The target is a MarR-type helix-turn-helix domain-containing protein from Sphingomonadaceae, possibly just one domain of it. Its site spans helices, strands and loops, mixing charged side chains with nonpolar patches.

Target sequence: MAAADALAPKLGRLQRMTEAAIRDAGDSGLTADEVAARLKMDRWSVQPRTSELRRKGIIRDSGQRRPNITGKAAIVWIAAPAEQPAS

The binder is a nanobody (VHH) that starts as: EVQLVESGGGVVQPGGSLRLSCAASGSTSDIISMAWYRQAPGKQRELVALIYVNGQSSSADSVKGRFTISRVNAKDTVYLQMNSLRPEDTALYYCYMLQLYRGRVIQYWGQGTLVTVSS

A model of the two together, with the target as the first chain:
Amino acid sequence: MAAADALAPKLGRLQRMTEAAIRDAGDSGLTADEVAARLKMDRWSVQPRTSELRRKGIIRDSGQRRPNITGKAAIVWIAAPAEQPAS
Amino acid sequence: EVQLVESGGGVVQPGGSLRLSCAASGSTSDIISMAWYRQAPGKQRELVALIYVNGQSSSADSVKGRFTISRVNAKDTVYLQMNSLRPEDTALYYCYMLQLYRGRVIQYWGQGTLVTVSS
């Protein structure tokens, strides 16, 4: 019955799982497809989580790229540091 | 700690087929993906095919429909089935593996196996 309410906890858990996977990969980072593969989830469950985490400043673009399943160069995500002053 | 050993290369006529194999040995837990790359003389190394640990795979546009990557589930072995070979497929073919180890993603490369497509 409460489909919308049931989705909110699942999305929060997916976001935490995505963040944890990226943190676990350290400075080497993971693409969204690599996260999905490790979590045994489809890429559509993970890709929105990376956008959300980036918007929150929790993960950032490492500047590196690795091929994704479509053959295109994908962002390699790494954990963002705590707030940093401009260098 | 991981070694990748390729085999199956050789000389074949245009239109022929070859099957490359890559066996991973050593500490092979927590594999993220495996892939085949190739490098022809005077060219940059390029991705040929990619397979993730969950079984999802793809081939590069230049070989799509002709080359298929596969992985044996209970083994750390990956294959590249190469059909309808063309002279431009002549290259040194490298096996590649991406592994997560203690907060680091580590890349491994094999020594390469030569494929020559010529009459």

All structures and outcomes here are computed predictions, untested by experiment. Residues are numbered sequentially along each chain, not by an antibody scheme. Each mutant is made from the working design, the best binder so far.

## Mutant 1

Tyrosine 52, in the binder's CDR2 loop, lies against target Asp33, Glu34, Ala37 and Ile69 and hydrogen-bonds to the Pro67 backbone. Should changing it to asparagine weaken binding?

Yes, predicted binding is far worse. Asn52 only grazes Ala37 and Ile69, while binder Ile32 and Ser58 lose their packing against target Arg38 and Ile69, respectively. A small amide probably cannot fill the ring's space.

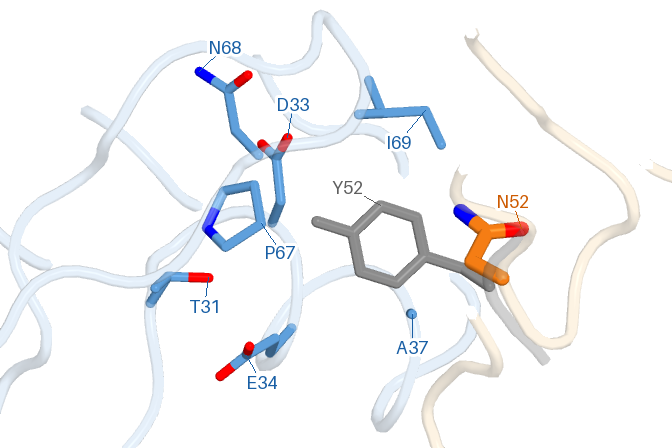
Tyrosine 52 (gray) to asparagine (orange), with target residues including Glu34, Ala37 and Ile69 in blue. Only one of the repeated predictions is pictured each time, with dashes for its possible hydrogen bonds; the text follows the consensus of the predictions, so the two can differ.

## Mutant 2

Binder Ser58 touches target Ile69 and hydrogen-bonds to its backbone. In CDR3, Leu98 meets target Glu34 and Arg66, and Leu100 meets target Asp24, Ala25 and Arg38. Serine 58 to lysine, leucine 98 to methionine and leucine 100 to tyrosine: keep, cut or indifferent?

Cut; modelled binding worsens greatly. Lys58 touches target Ile69 and Thr70 without the hydrogen bond, Met98 keeps leucine's partners, and Tyr100 loses Ala25. Binder Ile32 also leaves Arg38. These losses may add up, but no mutation can be singled out.

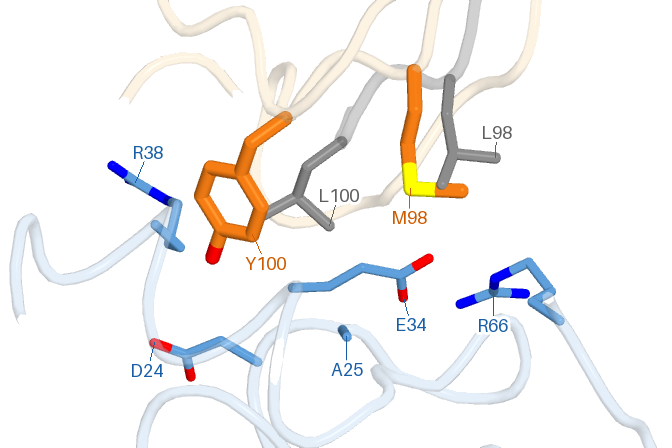
Leucine 100 to tyrosine and leucine 98 to methionine, with target Asp24, Glu34, Arg38 and Arg66.

## Mutant 3

In CDR2, Leu50 only brushes target Pro67 and Asn68. Does leucine 50 to threonine help or harm?

It harms predicted binding. Thr50 has no stable contact with the target, suggesting that leucine's longer nonpolar side chain usefully fills space here.

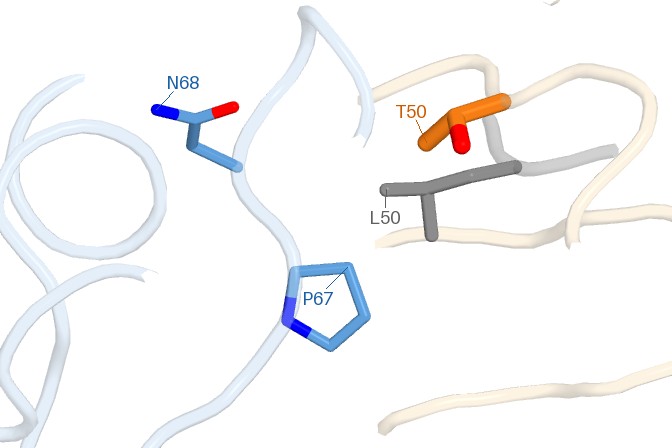
Leucine 50 to threonine, with target Pro67 and Asn68.

## Mutant 4

In CDR3, Gln107 makes no lasting contact with the target. Should glutamine 107 to glutamate make binding worse?

No, it should bind better, and Glu107 joins the working design. It makes no lasting contact either, so the contacts do not explain the gain.

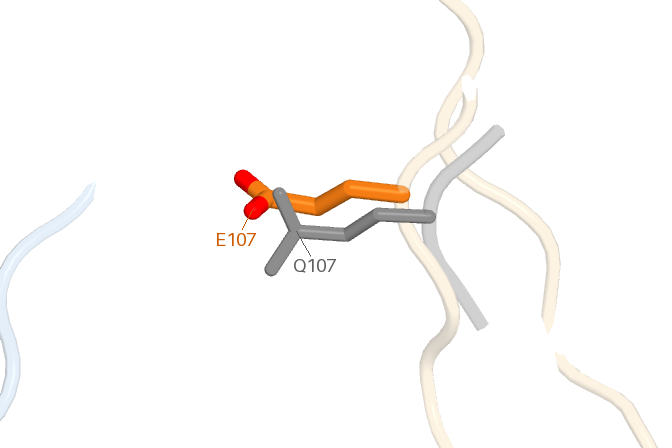
Glutamine 107 to glutamate, with no target residue near enough to draw.

## Mutant 5

Binder Leu98 rests on target Glu34 and Arg66, and Leu100 now on Ala25 and Arg38. Gly103, also in CDR3, shares a backbone hydrogen bond with target Gly26. What is the call on leucine 98 to aspartate, leucine 100 to tyrosine and glycine 103 to aspartate?

Cut; predicted binding falls sharply, and the binder cannot be placed reliably. Asp98 might be repelled by Glu34, though its effect is not isolated.

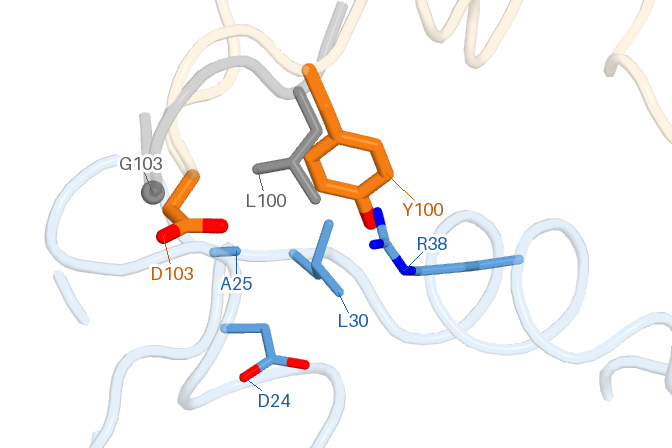
Leucine 100 to tyrosine and glycine 103 to aspartate, with target Asp24, Ala25 and Arg38.

## Mutant 6

In CDR2, Asn54 sits against target Ala37. Does asparagine 54 to tyrosine help or harm?

It harms modelled binding severely. Tyr54 meets target Lys40 instead, and binder Val53 also loses Ala37, although binder Gln56 and Val105 gain target Ile69 and Ala25, respectively. The ring may push this turn of the loop off the helix.

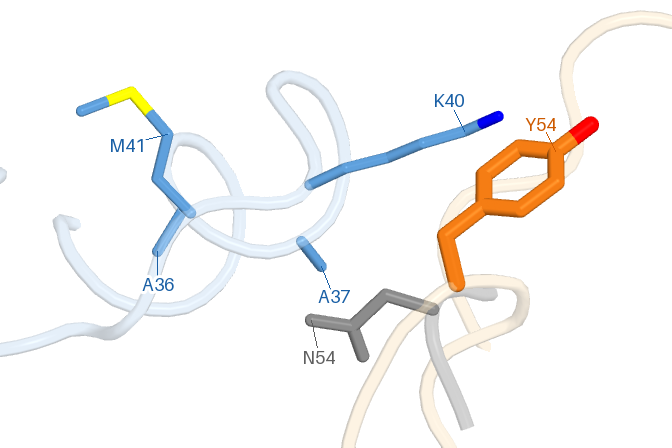
Asparagine 54 to tyrosine, with target Ala37, Lys40 and Met41.

## Mutant 7

Binder Asn54 touches target Ala37, Ser57 grazes target Ile69, and Gly103 bonds to target Gly26. Should asparagine 54 to serine, serine 57 to glutamine and glycine 103 to valine weaken binding?

Yes, this mutant is predicted to bind worse than the working design. The new residues preserve those contacts, and binder Gln56 and Val105 again pick up Ile69 and Ala25, so the contacts leave the decline unexplained.

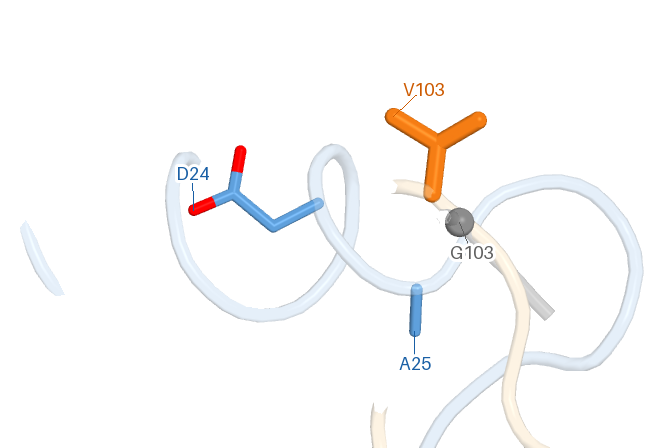
Glycine 103 to valine, with target Asp24 and Ala25.

## Mutant 8

Binder Asn54 meets target Ala37, while Ser57 skims target Ile69 and Ser58 bonds to its backbone. Asparagine 54 to tryptophan, serine 57 to tyrosine and serine 58 to tryptophan: keep, cut or indifferent?

Cut; computed binding is far worse, with no dependable arrangement of the complex. Three large aromatics plausibly overcrowd CDR2.

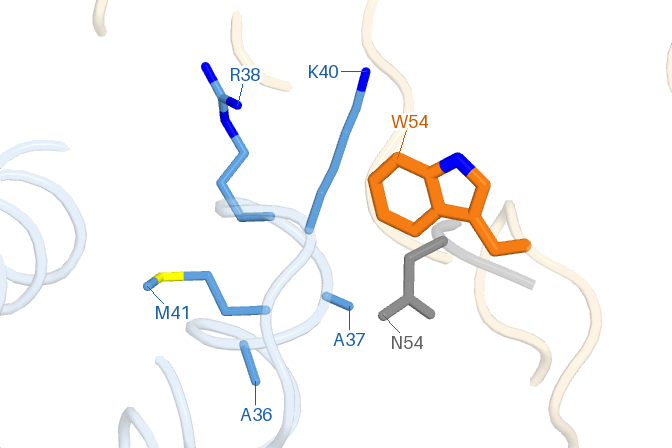
Asparagine 54 to tryptophan, with target Ala37, Arg38 and Lys40.

## Mutant 9

Does asparagine 54 to lysine, at the binder's contact with target Ala37, help or harm?

It does great harm to predicted binding. Lys54 leaves Ala37, lies against target Lys40 and hydrogen-bonds to the target's Met41 backbone. Like tyrosine, it may be too long to sit by Ala37, and it also brings two positive charges close.

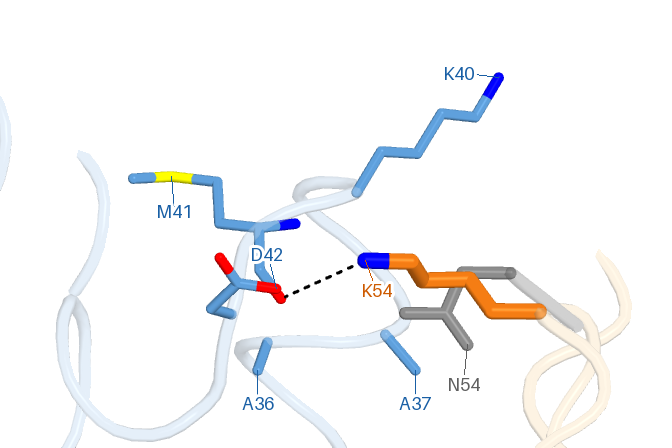
Asparagine 54 to lysine, with target Ala37, Lys40 and Met41.

## Mutant 10

Binder Leu50 lightly touches target Pro67, Asn68 and Ile69, Asn54 rests on target Ala37, and Ser58 bonds to Ile69. Should leucine 50 to proline, asparagine 54 to proline and serine 58 to leucine weaken binding?

Yes, it is expected to be far weaker, and no trustworthy placement emerges. Proline restricts the backbone and lacks an amide hydrogen, so the pair may distort CDR2, though Leu58 could also contribute.

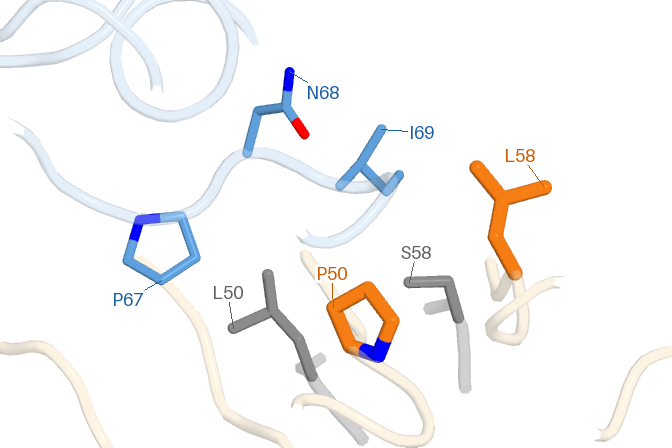
Leucine 50 to proline and serine 58 to leucine, with target Pro67, Asn68 and Ile69.

## Mutant 11

Binder Leu50 makes glancing contact with target Pro67 through Ile69, as Ser57 does with Ile69 and CDR3's Arg104 with target Ala25 and Ser28. What is the call on leucine 50 to tyrosine, serine 57 to glycine and arginine 104 to phenylalanine?

Cut; predicted binding worsens. The binder sits differently: Tyr50 meets target Arg66 and Pro67 and hydrogen-bonds to the Arg65 backbone, Phe104 reaches target Asp42, and Gly57 holds no contact. The new contacts apparently do not make up for the shift.

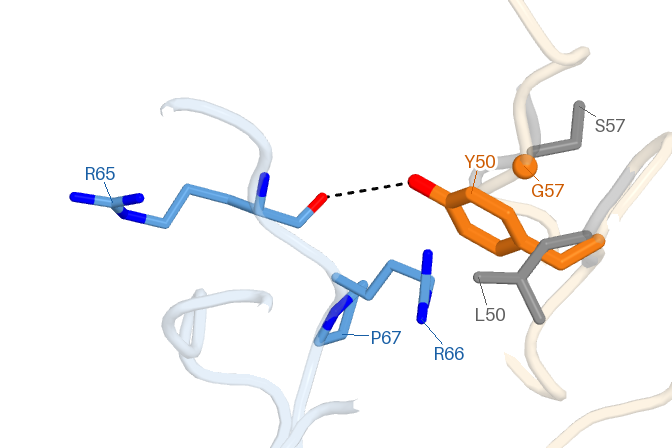
Leucine 50 to tyrosine and serine 57 to glycine, with target Arg65, Arg66 and Pro67 and the old binder overlaid on the new pose.

## Mutant 12

Binder Tyr52 still spans target Asp33, Glu34, Ala37 and Ile69. Does tyrosine 52 to threonine help or harm?

It harms computed binding greatly. Thr52 retains only Ala37. Binder Asn54 slips from Ala37 to target Lys40 and Leu100 loses target Ala25, although binder Gln56 gains Ile69. As with asparagine, a short side chain seems unable to bridge helix and loop.

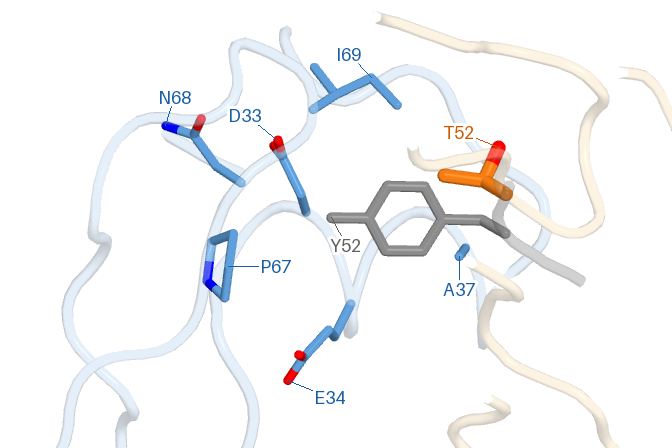
Tyrosine 52 to threonine, with target Asp33, Glu34, Ala37 and Ile69.

## Mutant 13

Binder Gly103 hydrogen-bonds to target Gly26, backbone to backbone. Should glycine 103 to proline make binding worse?

No, predicted binding improves, and Pro103 joins Glu107 in the working design. The hydrogen bond survives, binder Arg102 gains packing and a salt bridge with target Asp24, and binder Val105 reaches target Ala25. Proline may hold CDR3 in a shape that suits this surface.

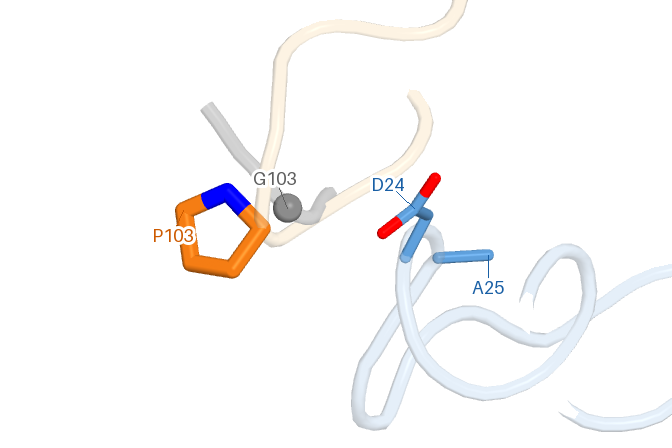
Glycine 103 to proline, with target Asp24 and Ala25.

## Mutant 14

In CDR1, Ile32 lies against target Glu34 and Arg38, while binder Asn54 meets target Ala37 and Ser58 bonds to target Ile69. Isoleucine 32 to threonine, asparagine 54 to lysine and serine 58 to alanine: keep, cut or indifferent?

Cut; modelled binding drops steeply, and the binder's position becomes uncertain. Lys54 is very damaging alone and could account for this, but the others may add to it.

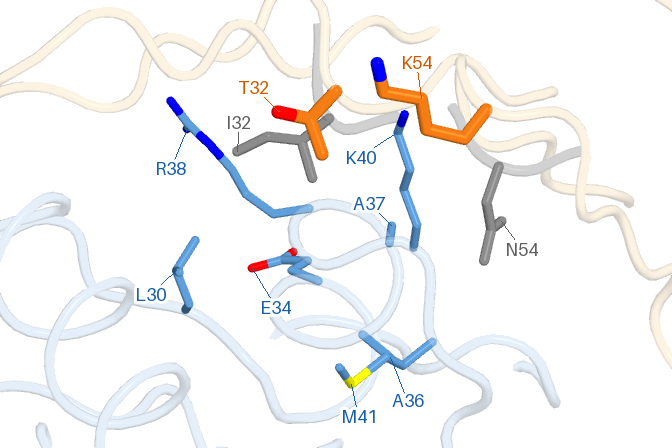
Isoleucine 32 to threonine and asparagine 54 to lysine, with target Glu34, Ala37 and Arg38.

## Mutant 15

Binder Ser58 nestles against target Ile69 and hydrogen-bonds to its backbone. Does serine 58 to glycine help or harm?

Neither, really: predicted binding is about the same, and Ser58 stays. Gly58 loses the bond and only brushes Ile69, suggesting that the bond adds little, perhaps because water can replace it.

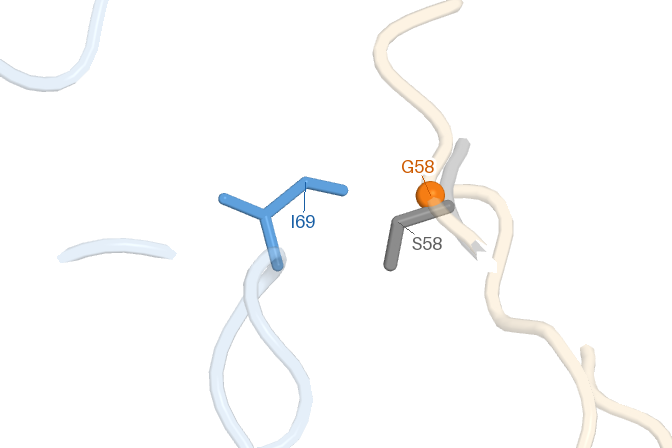
Serine 58 to glycine, with target Ile69.

## Mutant 16

Binder Leu100 rests on target Ala25 and Arg38. Should leucine 100 to aspartate weaken binding?

Yes, it is expected to bind worse than the working design. Asp100 touches Arg38 and forms a salt bridge with it, but loses Ala25. The charge pair probably cannot repay the lost nonpolar contact and the cost of stripping water from aspartate.

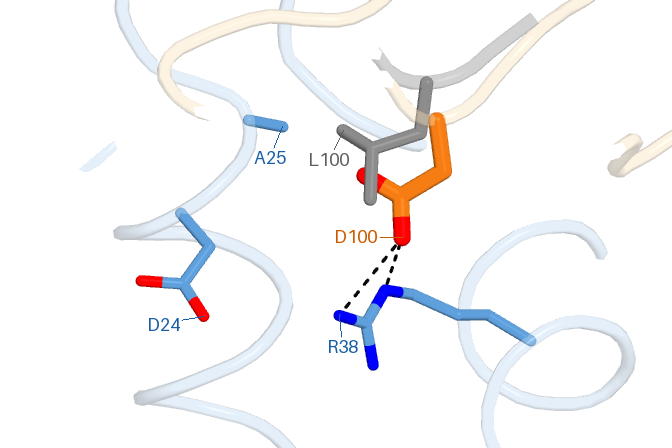
Leucine 100 to aspartate, with target Asp24, Ala25 and Arg38.

## Mutant 17

Binder Tyr52 contacts target Asp33, Glu34, Ala37 and Ile69, Leu100 contacts target Ala25 and Arg38, and Arg102 forms a salt bridge with target Asp24. What is the call on tyrosine 52 to phenylalanine, leucine 100 to phenylalanine and arginine 102 to proline?

Keep; predicted binding improves, and all three enter the working design. Both phenylalanines retain the old partners, with Phe52 adding target Asn68 and Phe100 adding Asp24. Pro102 touches Asp24 without the salt bridge, and binder Leu50 settles onto target Pro67. Broader packing and a stiffer loop may explain the gain, but no single mutation can take the credit.

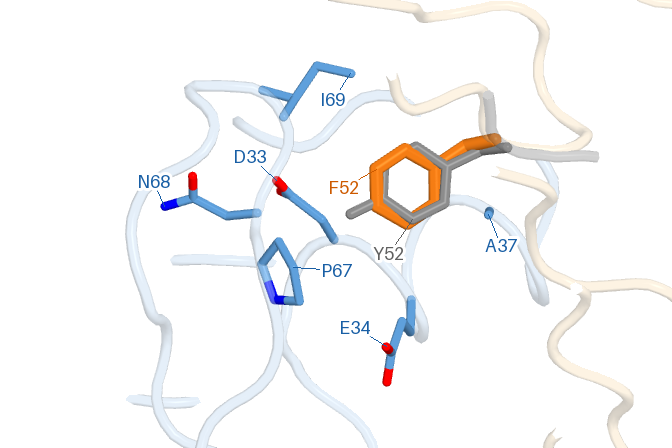
Tyrosine 52 to phenylalanine, with target Glu34, Ala37, Asn68 and Ile69.

## What the target wants

The best design carries Phe52, Phe100, Pro102, Pro103 and Glu107. It is predicted to bind far better than the start, with a confidently modelled interface.

Its sequence: EVQLVESGGGVVQPGGSLRLSCAASGSTSDIISMAWYRQAPGKQRELVALIFVNGQSSSADSVKGRFTISRVNAKDTVYLQMNSLRPEDTALYYCYMLQFYPPRVIEYWGQGTLVTVSS

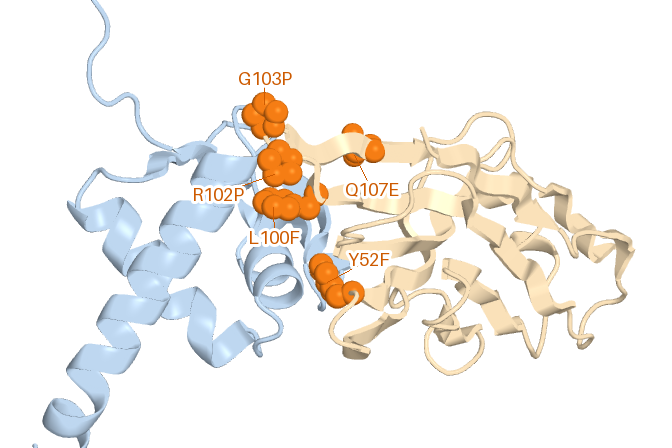
The final complex, with the target pale blue, the binder pale orange and the mutated side chains as orange spheres.

The predictions favor an aromatic ring at binder position 52, bridging the target's Asp33 to Ala37 helix and its Ile69 loop. The tyrosine hydroxyl appears dispensable. Nearby, they favor the binder's compact Asn54 against target Ala37, where it finally also hydrogen-bonds to the Met41 backbone, and Leu50 beside target Pro67. Binder position 58 accepts serine or glycine.

In CDR3, they favor a nonpolar side chain at 100 over target Ala25 and Arg38, proline at 103 and, for unclear reasons, glutamate at 107. Phe52, Phe100 and Pro102 are supported only as a group. Other modelled binder-to-target contacts, never probed alone, include Leu98 on Glu34 and Arg66, Val105's backbone bond to Ser28, and Asp30's salt bridge with Arg38.

The predictions disfavor small polar residues at binder positions 50 and 52, long or bulky ones at 54, and aspartate at 100. They generally reward preserving close packing over trading it for a new hydrogen bond or salt bridge.